# Reading an antibody interface, replacement by replacement

Our starting design is an antibody Fv with no well-defined position on its target, phosphatidylethanolamine-binding protein. Every structure and every change in binding here is computed, not measured.

Here is the target: MELTSTAFRHEARIPSKYTCDGTEVSPPLQIAGIPADTAALALIVEDPDAPRGTWDHWVVYDIPVTTSIPEGVESIGTTGVSTGGEQGYESPCPPSGSHRYVFTIYALDSTLGLGPGANKVALLAAMEGHVLASATLLGRYSR

And here is the starting design: VH: QVQLVQSGAEVKKPGSSVKVSCKASGGSFNLRSIHWVRQAPGQGLEWIGRIGIRYGIINYNQKFKGRATITADKSTSTAYMELSSLRSEDTAVYYCARPQYGGSEELAYWGQGTLVTVSS VL: QIQLTQSPSSLSASVGDRVTITCSASSSIRSVYWYQQKPGKAPKAWIYFTDYLVSGVPSRFSGSGSGTDYTLTISSLQPEDFATYYCQQALNLPATFGGGTKVEIK

Numbering runs sequentially along each chain, and binder residues are labelled heavy or light. We compare each candidate with the reference, the best design so far.

## Heavy R32H and heavy R50K

This variant shows reduced predicted binding to the target. Arginines in CDR-H1 and CDR-H2 give way to histidine and lysine, but neither design is placed reliably, so contacts cannot tell us why.

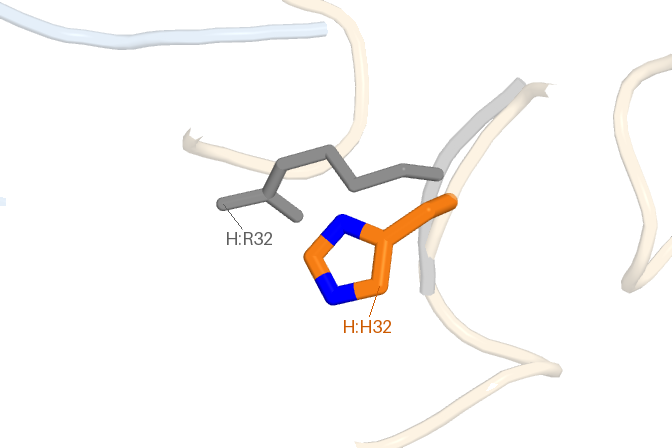
Heavy R32H, with the old side chain gray and the new one orange; target residues, blue in close-ups, are too distant to appear. Dashes in these pictures mark polar contacts in a single prediction; the discussion ignores those that don't recur across predictions.

## Heavy R50S and heavy Y55R

This candidate is predicted to lose affinity. CDR-H2 moves a positive charge and gives up an aromatic ring, and the binder's position remains uncertain.

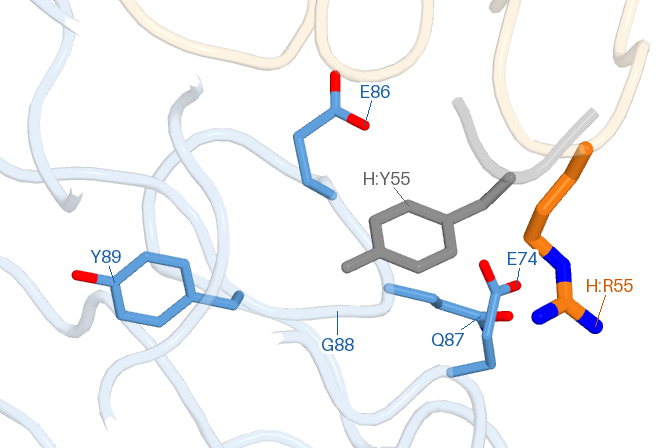
Heavy Y55R with target E74, E86, Q87, G88 and Y89.

## Heavy G102D

For heavy G102D, computed affinity goes down. Aspartate adds charge and restricts a flexible spot in CDR-H3, though without a dependable structure we cannot blame either effect.

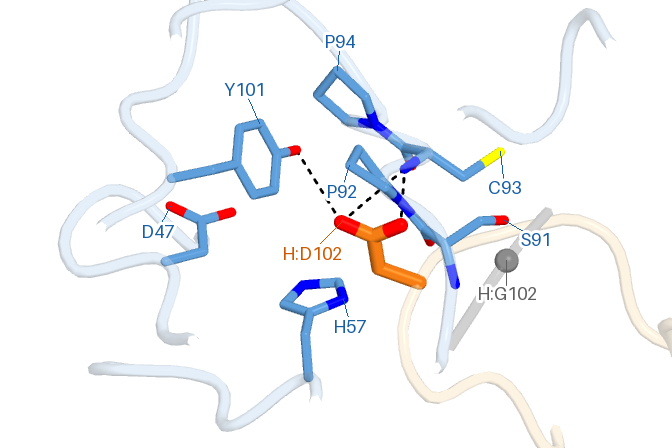
Heavy G102D with target residues including S91, P92 and C93.

## Heavy R54Y

This replacement is expected to leave the binder less able to bind. An aromatic ring replaces a charged group in CDR-H2, and again we have no trustworthy contacts to read.

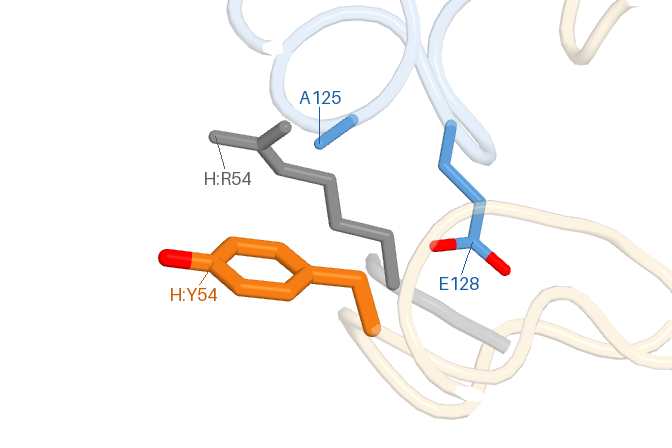
Heavy R54Y with target A125 and E128.

## Heavy R54M and heavy G103V

This pair shows weaker modelled binding. Hydrophobic side chains enter CDR-H2 and CDR-H3, the placement stays unresolved, and the starting design remains our reference.

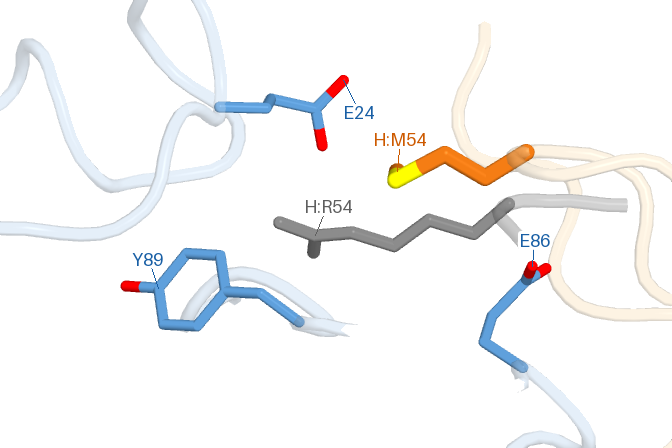
Heavy R54M with target E24, E86 and Y89.

## Light S31D

The light S31D variant gains a great deal of predicted affinity. The binder now has a definite position, with the new CDR-L1 aspartate forming a salt bridge to target R52. Pairing those opposite charges plausibly anchors the light chain. This becomes our reference.

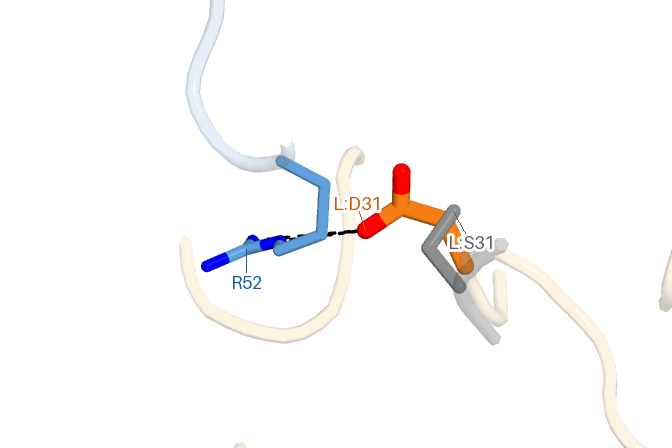
Light S31D with target R52.

## Heavy R32H and light F49Q

Here computed affinity falls sharply. In the reference, heavy R32 forms a salt bridge with target E24, while light F49 rests against target W55 and P95 and hydrogen-bonds through its backbone to target R52. The candidate loses its clear placement. The missing charge, the missing ring or both could be responsible.

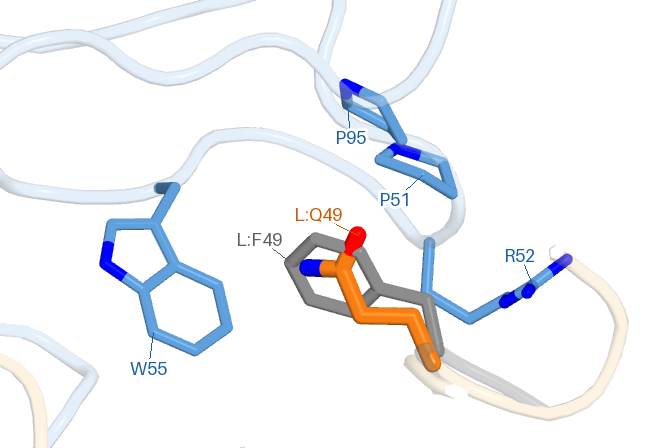
Light F49Q, overlaid on the reference, with target P51, R52, W55 and P95.

## Heavy G102S and light F49Y

These replacements are expected to leave the binder better able to bind. Heavy G102 only grazes target S91, whereas serine hydrogen-bonds to its backbone and side chain. Light Y49 keeps the phenylalanine's contacts.

Elsewhere, heavy R54 and Y55 gain hydrogen bonds to the backbones of target E24 and Y89, respectively, and light Y52 bonds to target S96. Contacts fade between heavy R50 and target G85, heavy E105 and target G84, and light Y48 and target P95. The serine's small hydroxyl group is a tempting explanation, but neither replacement is tested alone. We carry both forward.

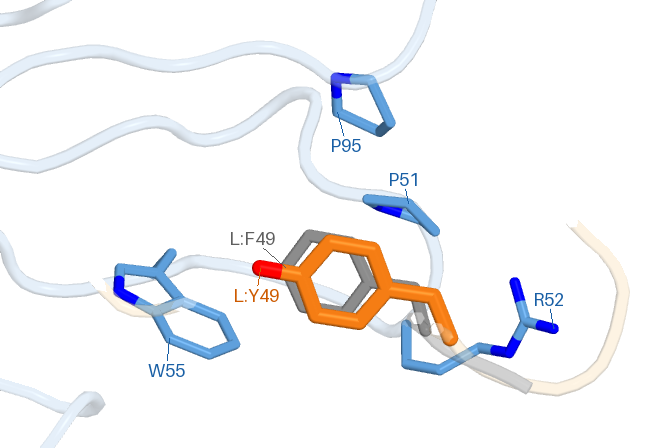
Light F49Y with target P51, R52, W55 and P95.

## Heavy Y101W

This variant shows reduced predicted binding. The CDR-H3 tyrosine lies against target C20, C93 and R143, and tryptophan keeps only the cysteines. Light Y52 also loses its bond to target S96, although light R30 gains a bond to the backbone of target T54 and light L91 meets target G84. The larger ring may fit this patch less well.

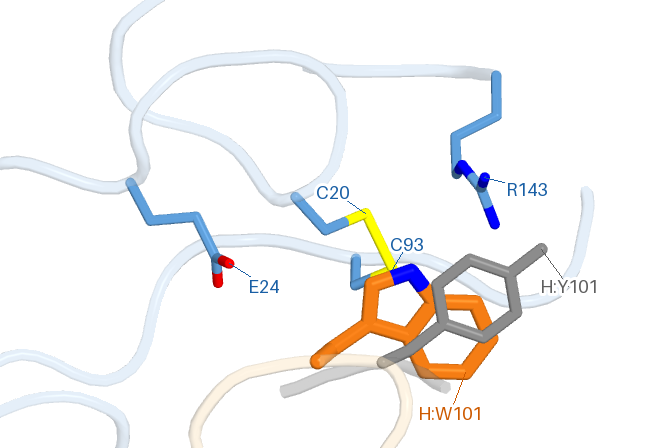
Heavy Y101W with target C20, E24, C93 and R143.

## Heavy R54T and light D31G

This candidate loses much of its predicted affinity. It removes the arginine bonded to the backbone of target E24 and the aspartate paired with target R52, and its position becomes uncertain. Our earlier result makes the aspartate a suspect, but the effects are not separated here.

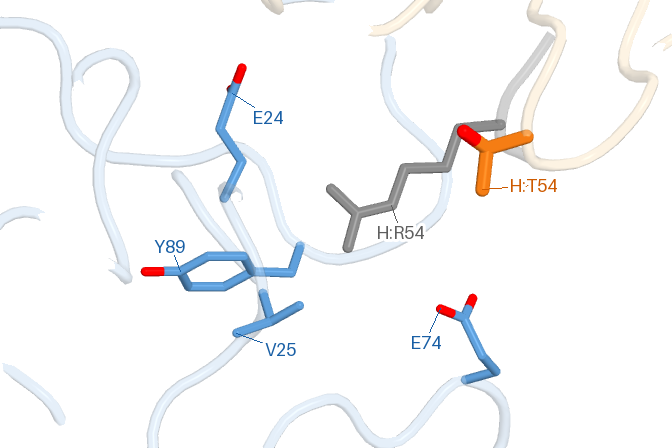
Heavy R54T, overlaid on the reference, with target E24, V25, E74 and Y89.

## Light D31S and light V54F

Computed affinity drops steeply for this pair. Serine merely brushes target R52, where aspartate makes a salt bridge. New contacts from light R30 to target T54 and light T50 to target R52 evidently do not compensate. Light position 54 makes no lasting contact either way, so the lost charge is the likelier cause.

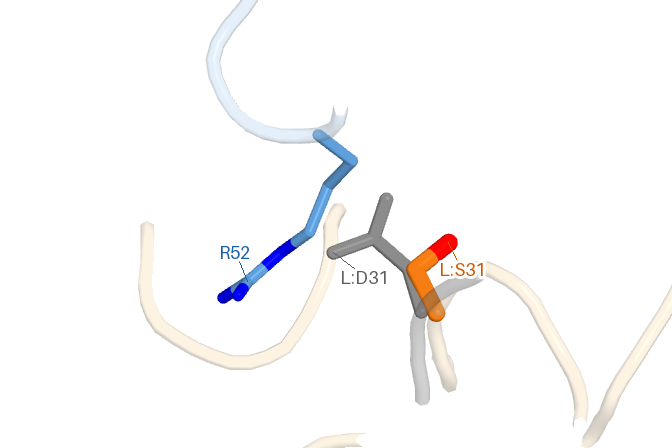
Light D31S with target R52.

## Heavy Y101R and heavy E105R

We expect this variant to be less able to bind. Heavy R101 keeps the contact with target C93 but loses target C20 and puts positive charge near target R143, which may repel it. Heavy R105 leans on target W55, where the glutamate only skims target G84. Heavy R54 and Y55 also lose their bonds to the target backbone. We cannot divide the cost between the replacements.

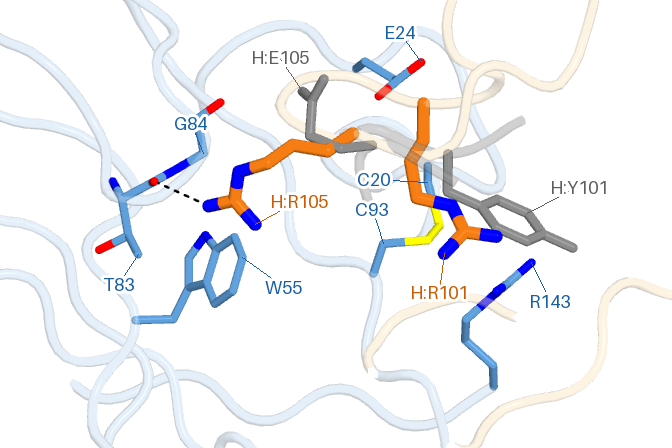
Heavy Y101R and E105R with target residues including W55, G84, C93 and R143.

## Heavy L31H and heavy R50L

This pair shows greatly reduced modelled binding. Heavy position 31 trades packing against target E24 for a hydrogen bond to the backbone of target T23, and heavy position 50 loses its faint touch on target G85. Heavy R54 releases target E24, heavy Y55 shifts from target Y89 to E74, and light R30 bonds to target T54. New hydrogen bonds, then, need not mean a better interface.

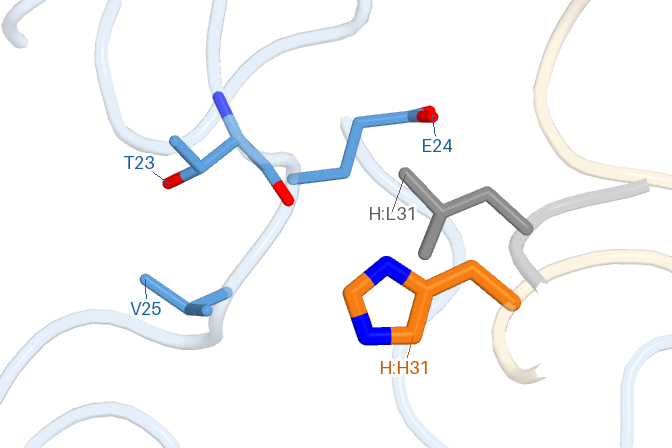
Heavy L31H with target T23, E24 and V25.

## Light T50Q and light L91W

This candidate suffers a large loss of predicted affinity. In the reference, light T50 in CDR-L2 just grazes target R52, and light L91 in CDR-L3 sits against target W55. The candidate has no reliable placement. Larger side chains may crowd the interface, but we cannot say which replacement matters.

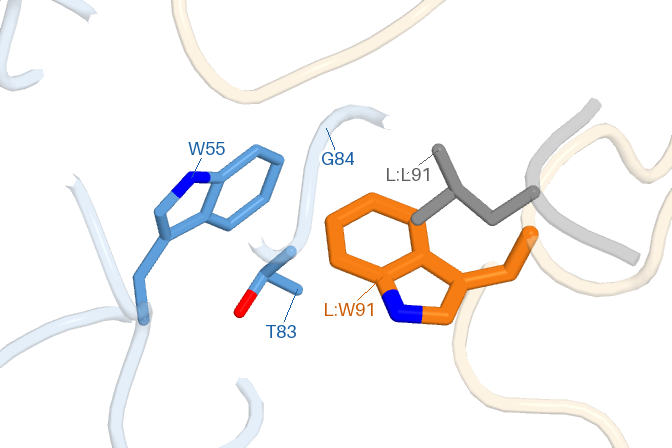
Light L91W with target W55, T83 and G84.

## Heavy R50Y

For heavy R50Y, computed affinity goes far down. Arginine and tyrosine both scarcely reach target G85, so direct contacts do not explain it. Heavy R54 and Y55 again lose their bonds to the target backbone, suggesting that heavy R50 helps position CDR-H2.

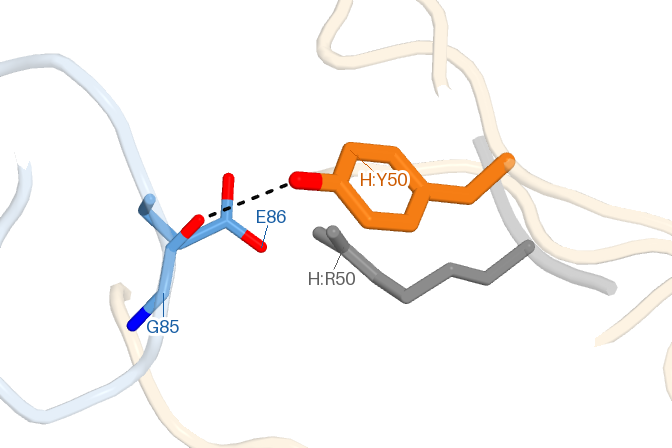
Heavy R50Y with target G85 and E86.

## Heavy I57L and heavy E105R

This pair is expected to leave the binder better able to bind. Leucine keeps isoleucine's contact with target Q87. Where the glutamate only skims target G84, heavy R105 lies along target W55, G84 and E86, bonds to the backbone of target G84 and forms a salt bridge with target E90.

Heavy S33 and R50 now engage target E86. Heavy Y55 shifts its bond from target Y89 to E74, heavy R54 releases target E24, and heavy Y101 stops packing against target R143. Positive charge plausibly suits this acidic patch, yet heavy E105R fares worse alongside heavy Y101R and is never tested alone. We carry both replacements forward.

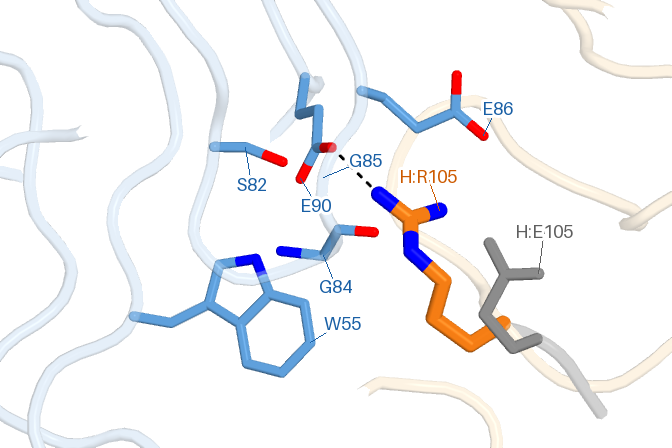
Heavy E105R with target residues including W55, G84, E86 and E90.

## Light Y48L

This variant shows reduced predicted binding. The framework tyrosine rests against target P95, while leucine makes no lasting contact, and light Y52 loses its bond to target S96. Aromatic rings often stack well on proline, which may explain the preference.

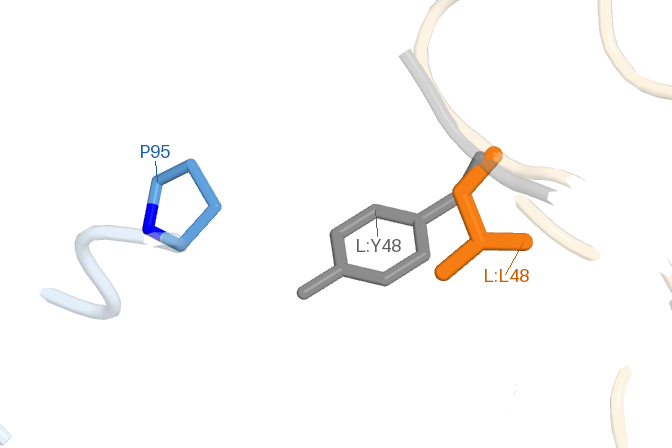
Light Y48L with target P95.

## What this target wants

The best design carries light S31D and F49Y with heavy I57L, G102S and E105R. It is predicted to bind far better than the start, through a confidently modelled interface.

Here is its sequence: VH: QVQLVQSGAEVKKPGSSVKVSCKASGGSFNLRSIHWVRQAPGQGLEWIGRIGIRYGLINYNQKFKGRATITADKSTSTAYMELSSLRSEDTAVYYCARPQYSGSRELAYWGQGTLVTVSS VL: QIQLTQSPSSLSASVGDRVTITCSASSSIRDVYWYQQKPGKAPKAWIYYTDYLVSGVPSRFSGSGSGTDYTLTISSLQPEDFATYYCQQALNLPATFGGGTKVEIK

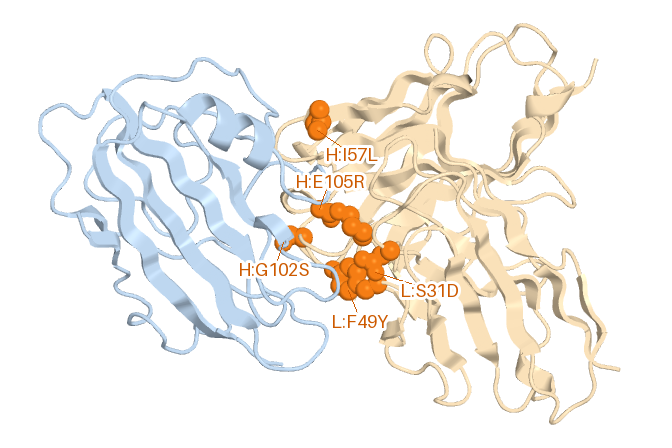
The final complex, with the target pale blue, the binder pale orange and side chains that differ from the start as orange spheres.

The predictions favor complementary charges. The clearest case is an acid at light 31 facing target R52, joined by light D51. Arginines at heavy 32, 50 and 105 meet target E24, E86 and E90, respectively.

They also favor aromatic rings at light 48, 49 and 52 around target P95, tyrosine at heavy 101 against target C20 and C93, and leucine at light 91 beside target W55. A small hydroxyl at heavy 102 appears to suit target S91. Several of these preferences rest on paired replacements or contacts alone.

They argue against removing the acid at light 31, replacing heavy R50, putting tryptophan or arginine at heavy 101, enlarging light 50 and 91 together, or giving up the ring at light 48.